The target was the cobalamin biosynthesis protein CbiX from Sphaerotilaceae, possibly a single domain of it.

Target sequence: MSRALILLAHGARNPAWAAPFEAVVERIRAVQPALTVRLAFLELMPPDLTTVLHELAEAGTTDIEVMPMFLGGAGHVLRDVPPILEAVQAERDLRIHMHPALGQWAGMVEAMAAVCLSVLQGPRP

Starting minibinder: SDPFAPSDEEFDALMNLAVEVNAEAAKVGPPYTAPALLLQISVMDLVGDAEALSPEEQRARFEELRRQLRELQERIRAQ

The predicted pose of the binder on its target:
């Protein structure tokens, strides 16, 4: 059935804040063009999570994976996400899975190590 | 060091610094784009956790992130 990925971030008042997250979305779309990928913000920037969930349901999505784009320490901010998911699921026939934050994944550890090592490739300032 | 939590204006300035550094990193490219992204996510982590942190913890993490962002910015600009 139809599956979508939501990247969930905290917003900022400056709309340019979204640009690096949008770049991640575009990279994912380049790798998997058929995958529906959306960026949603917890506050301060559109679209919020509730809006994205309803839009996906209206588009026929049945299965949603939520990836919180945090390294680790956003537990208090993410405390309010499950009630949002439950409220939308009460109105929509959706299966939603919230994953551990981005920084908790082994693949992210590998990516962070690669970034650290890449410093050894550049000239010293 | 200052024991008071950063003000809203200070947090806004830090977030704007992260935006600026990321924009500059994008123009130069690797090896700067990934570190810039990770620092912006770290700022986002601090903003999201601030309510749960003491003023002293908020200030300490704020100052360290600001220092790291400025250091990365200097390296980018030296290219």
């Amino acid at each position: 059935m139809s599956r979508a990925l939501i990247l969930l971030a905290h917003g900022a008042r400056n709309p340019a804040w979204a640009a690096p997250f949008e770049a991640v979305v575009e990279r994912i779309r380049a790798v998997q063009p058929a995958l529906t990928v959306r960026l949603a913000f917890l506050e301060l920037m559109p679209p919020d999570l509730t809006t994205v969930l309803h839009e996906l349901a209206e588009a026929g999505t049945t299965d949603i994976e939520v990836m919180p784009m945090f390294l680790g320490g956003a537990g208090h901010v993410l405390r309010d996400v499950p009630p949002i998911l439950e409220a939308v699921q009460a109105e929509r026939d959706l299966r939603i899975h919230m994953h551990p934050a981005l920084g908790q994944w082994a693949g992210m550890v590998e990516a962070m190590a690669a970034v650290c090592l890449s410093v050894l490739q550049g000239p010293r300032p | 060091s200052d024991p008071f939590a950063p003000s809203d204006e200070e947090f806004d300035a830090l977030m704007n610094l992260a935006v600026e550094v990321n924009a500059e990193a994008a123009k130069v490219g690797p090896p700067y784009t990934a570190p810039a992204l990770l620092l912006q996510i770290s700022v986002m982590d601090l903003v999201g956790d601030a309510e749960a942190l003491s003023p002293e913890e908020q200030r300490a993490r704020f100052e360290e992130l600001r220092r790291q962002l400025r250091e990365l910015q200097e390296r980018i600009r030296a290219q």

All structures and binding effects described here came from computation, and none was measured.

The first mutant combined P31K, L37M and V47I in the binder's second helix, and it improved predicted binding relative to the starting design. L37 had rested against target P20, and the longer M37 reached target V24 as well. K31 found no steady partner where proline had grazed target S118, and I47 met target H10 as valine had. Binder A34 and D49 lost their packing against target V115 and A74, respectively. The wider hydrophobic reach of M37 may have helped, but no mutation was tested alone. This mutant became the parent, the design on which further mutations were made.

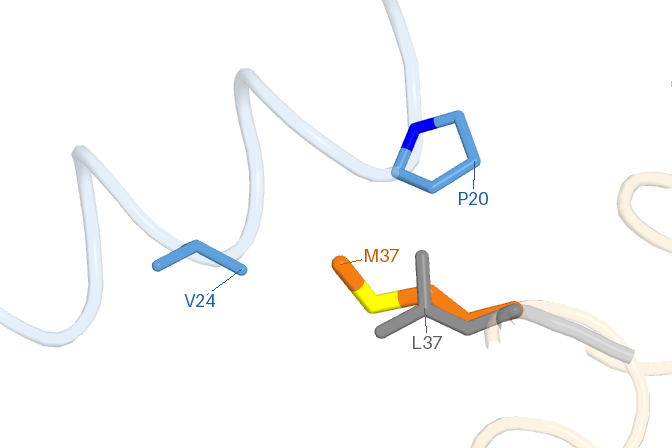
L37M beside target P20 and V24, with the old side chain in gray, the new one in orange and target residues in blue. Dashes in these pictures mark polar contacts in a single prediction; the text counts only contacts that most of the models share.

Mutant D49Y was classified as affinity-reducing in the prediction. Binder D49 had only brushed target A74, while the tyrosine lay against target G73. A glycine-rich loop probably offered little to a large aromatic ring, and the parent kept its aspartate.

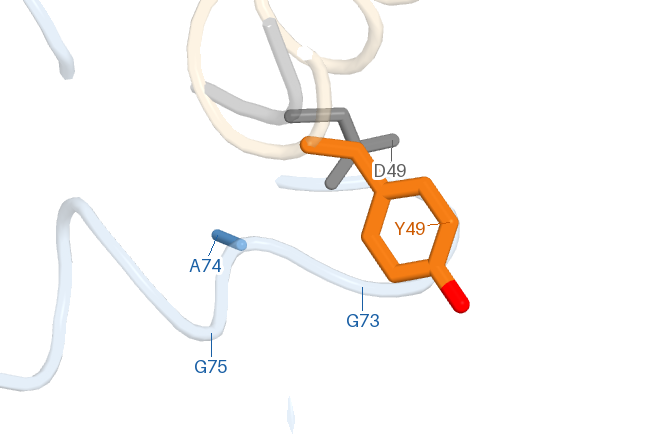
D49Y with target G73, A74 and G75.

In mutant M44L, predicted target binding was greatly diminished. Binder M44 had sat among target A9, H10, W17, F21, M69 and F70, but with leucine the complex could not be modelled reliably. One possible reading is that a branched side chain could not fit a space to which flexible methionine had adapted. The mutation was dropped.

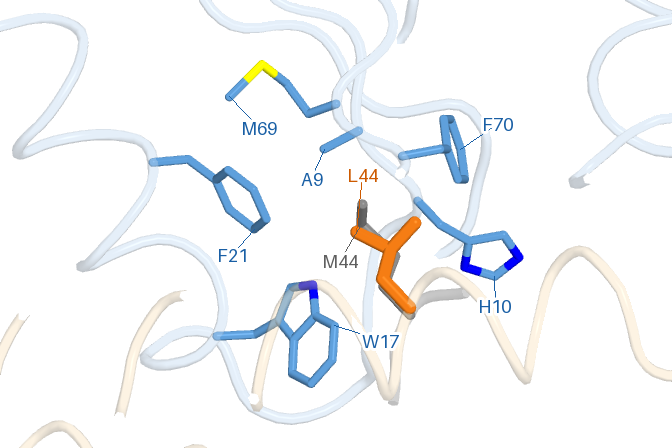
M44L among target A9, H10, W17, F21, M69 and F70.

What I47V did to predicted binding, relative to the parent, was improve it. Both side chains lay against target H10, so the local contact did not explain the gain. Elsewhere, binder D12 now met target R13 and binder A34 regained target V115, suggesting that the smaller residue let the binder settle differently. This return to valine was carried forward, along with K31 and M37.

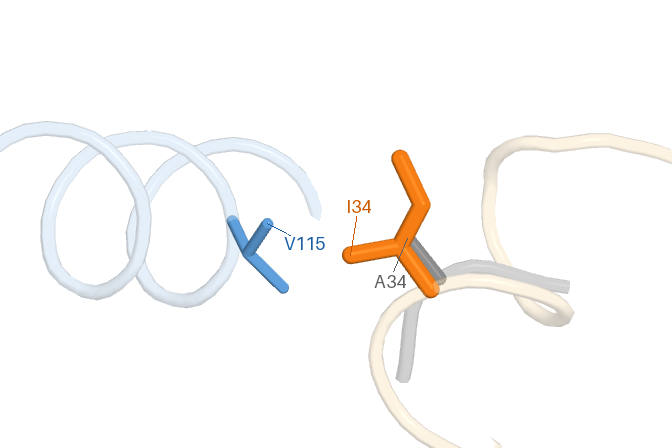
A34I next to target V115.



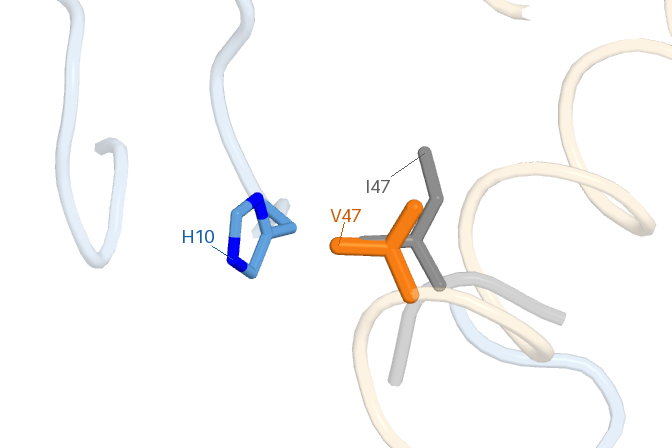
I47V next to target H10.

Mutant M44G was classified as strongly affinity-enhancing in the prediction. Methionine's extensive packing disappeared, leaving glycine in only faint contact with target H10, W17 and F70. Glycine usually destabilizes a helix and buries little surface, but here it may have relieved crowding and let the second helix sit better against the target. That would also fit the poor result with leucine. The mutant became the new parent.

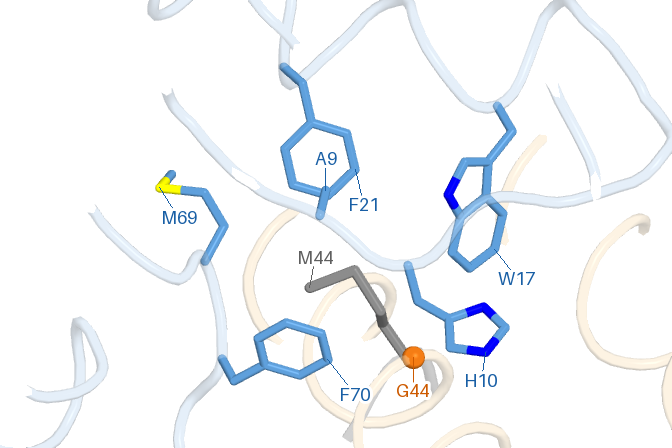
M44G among target A9, H10, W17, F21, M69 and F70.

With A34E, E51V and A52E together, predicted target binding was diminished. E52 gained packing against target H76 and a salt bridge to target R79, and V51 kept the H76 contact of the original glutamate. However, E34 scarcely reached target V115, binder L38 lost target M112, and binder D49 lost a hydrogen bond that it made in this parent to the backbone of target H76. A charge beside hydrophobic V115 may have been costly, though the effects could not be separated. None was kept.

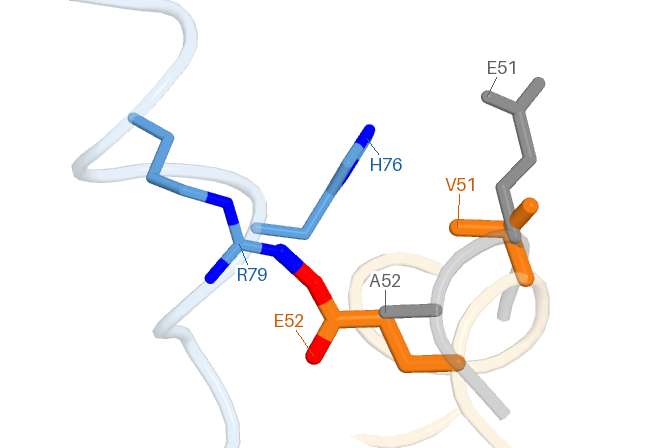
A52E and E51V with target H76 and R79.

The M15Q mutation, in the binder's first helix, did essentially nothing to predicted binding. Glutamine kept methionine's packing against target A12 and W17 and added a hydrogen bond to the backbone of target G11, while binder D49 lost its bond to target H76. Gain and loss may have cancelled, and M15 stayed.

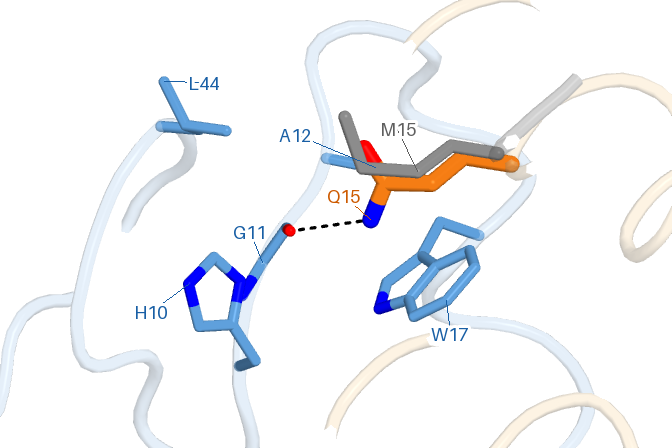
M15Q with target H10, G11, A12, W17 and L44.

The mutant carrying A34F, Q40F and D49L was predicted to be strongly affinity-reducing. F34 extended beyond target V115 to M108, A111 and M112. F40 added target F21 but gave up glutamine's hydrogen bond to the backbone of target W17, and L49 could not replace aspartate's bonds to the backbone of target H76 and V77. Binder M37 also lost target V24, and binder I41 lost F21. The added hydrophobic surface apparently did not repay the lost bonds and disturbed packing, so the parent stood.

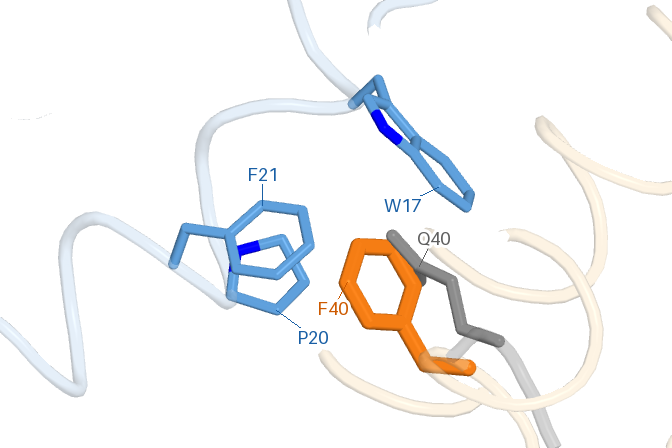
Q40F with target W17, P20 and F21.

In the mutant with V19W, K31N and Q40V, modelled target binding was sharply diminished. In the parent, binder V19 lay against target A16 and W17, binder K31 had come to rest on target V119, and binder Q40 bonded to the W17 backbone. The mutant gave no trustworthy bound structure, so its contacts could not explain the result. It was discarded.

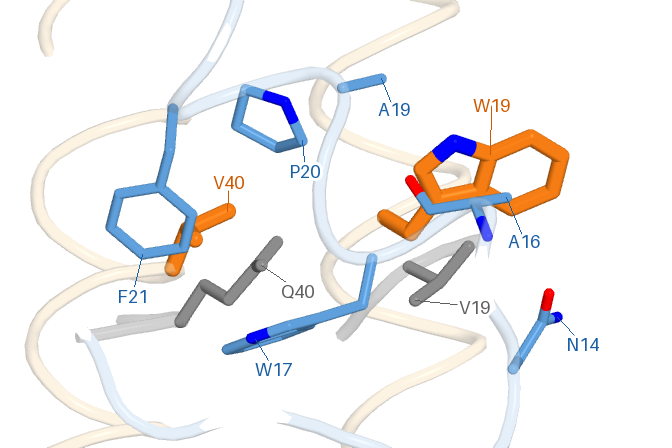
Q40V and V19W with target N14, A16, W17, A19, P20 and F21.

What L38F, V43S and G44S together did to predicted binding was reduce it greatly. Binder L38 had contacted target L71 and M112, and binder V43 had leaned on target W17. The mutant could not be placed with confidence. Serine may have removed useful hydrophobic contact at position 43 or brought back crowding at 44, and the parent was retained.

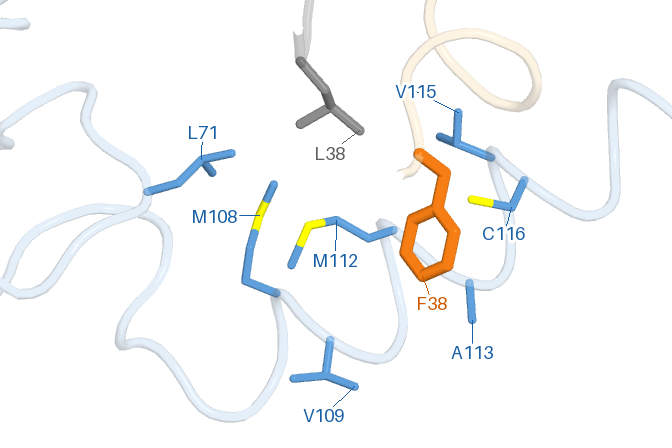
L38F, with the mutant laid onto the parent's pose, near target L71, M108, M112 and V115.

Mutant L38F alone was classified as affinity-neutral in the prediction. The ring kept target M112 and exchanged target L71 for M108, trading one hydrophobic contact for another. This tolerance suggested that the preceding loss arose from one or both serines, or from the combination. L38 remained in the parent.

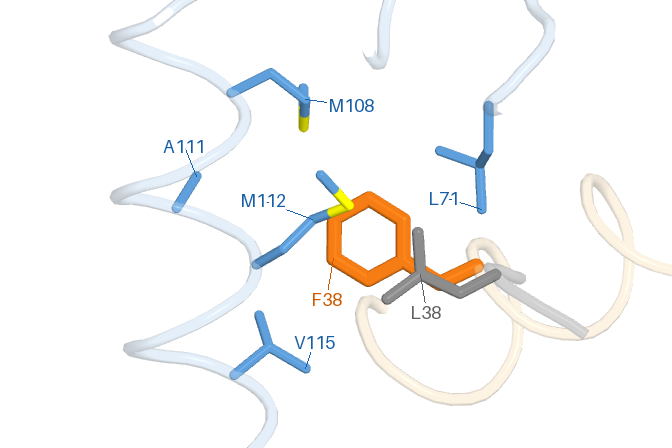
L38F with target L71, M108, A111, M112 and V115.

With P35M, Q40I and A52Q, computed target binding was diminished. M35 and Q52 turned glancing contacts with target V115 and H76, respectively, into packing. I40 reached target F21 but lacked the hydrogen bond to target W17, while binder I41 lost F21 and binder D49 lost its bond to H76. As with F40, a hydrophobic residue at position 40 seemed to take F21 from its neighbour, although its share of the loss was not isolated. These mutations were left behind.

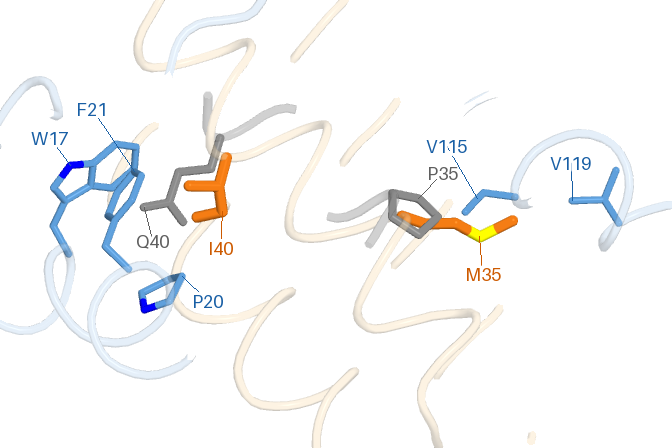
Q40I and P35M with target W17, P20, F21, V115 and V119.

Relative to the parent, the combination of K31P, Q40V and D49E reduced predicted binding. P31 gave up lysine's contact with target V119 and only skimmed target S118. V40 lost the bond to target W17 and touched target F21, which binder I41 again lost. E49 lay against target G73 instead of bonding to the backbone of target H76 and V77. A new contact between binder V19 and target P20 apparently did not compensate, and the parent was unchanged.

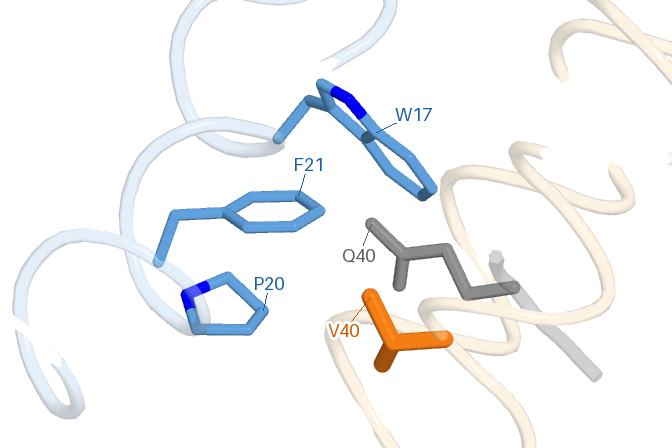
Q40V with target W17, P20 and F21.

Mutant E51D was predicted to be affinity-neutral. The shorter acid exchanged packing against target H76 for a salt bridge with target R79. Salt bridges often yield little net benefit because both charges must shed water, which may have applied here. E51 was kept.

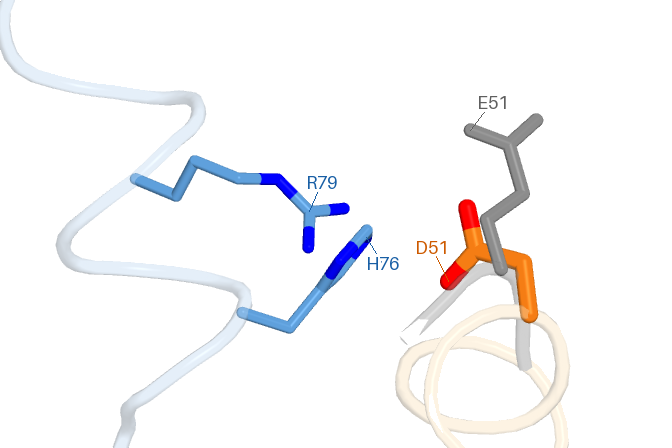
E51D with target H76 and R79.

In mutant V19I, predicted target binding was preserved. Isoleucine held valine's contacts with target A16 and W17 and also reached target N14. The extra methyl group seemed to fit without adding much, and it was not carried forward.

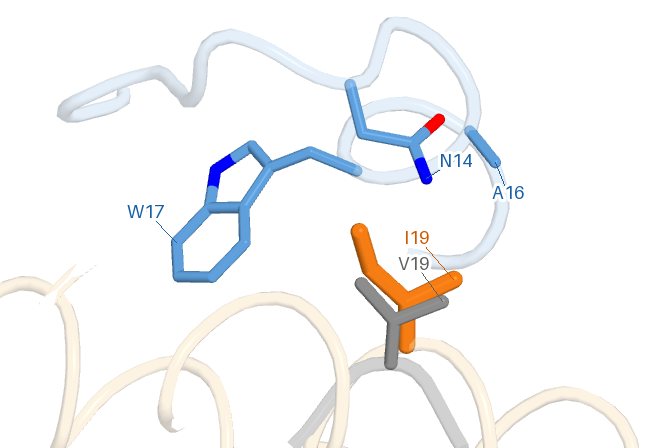
V19I with target N14, A16 and W17.

What D49T did to predicted binding was reduce it. Threonine rested against target G73 and made neither of aspartate's hydrogen bonds to the backbone of target H76 and V77. Taken with the tyrosine, leucine and glutamate mutants, this suggested that a short carboxylate best suited this stretch of backbone. D49 stayed.

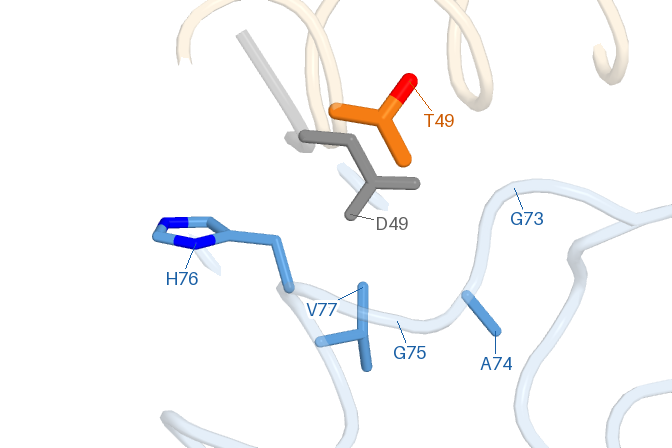
D49T with target G73, A74, G75, H76 and V77.

Mutant V43I was classified as affinity-neutral in the prediction. Valine and isoleucine both leaned on target W17, so either branched hydrophobic residue appeared to serve. The parent kept V43.

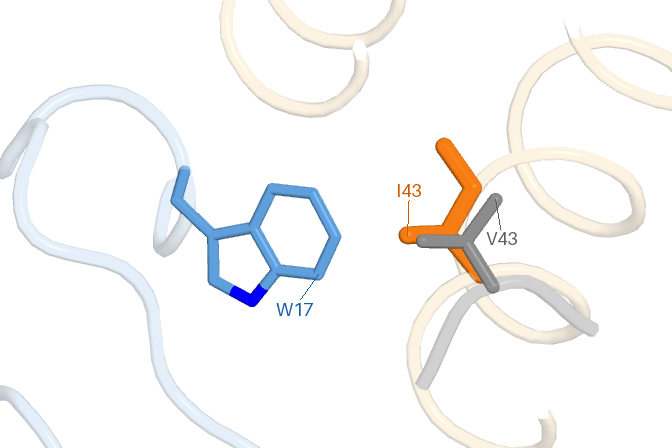
V43I next to target W17.

The best design overall carried P31K, L37M and M44G. It was predicted to bind far better than the starting design, and its interface was modelled with confidence.

Final sequence: SDPFAPSDEEFDALMNLAVEVNAEAAKVGPKYTAPAMLLQISVGDLVGDAEALSPEEQRARFEELRRQLRELQERIRAQ

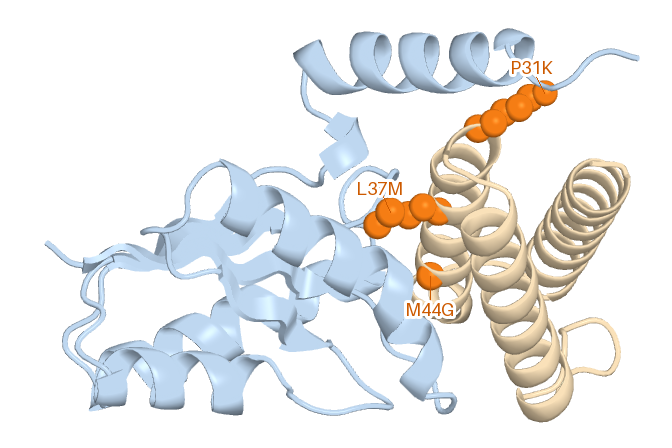
The final complex, with the target in pale blue, the binder in pale orange and the side chains that differ from the start as orange spheres.

The predictions favored a binder whose second helix carried most of the interface, with glycine at position 44 facing target H10, W17 and F70. Around it they favored moderately sized hydrophobic residues: M37 against target P20, F21 and V24, leucine or phenylalanine at 38 against target M112, valine or isoleucine at 43 against target W17, and valine over isoleucine at 47. Alanine was preferred at 34, beside target V115. On the first helix, methionine or glutamine at 15 and valine or isoleucine at 19 also covered W17.

The favored polar residues bonded to the target's backbone, binder Q40 at W17 and binder D49 at H76 and V77. Binder D45 did likewise at target L71 and G72, and binder I41 packed against target F21, F70 and L71, though neither was varied. The predictions disfavored leucine or methionine at 44, isoleucine at 34, every replacement tried for D49, and the combinations that made position 40 hydrophobic, even when the new side chains touched more of the target.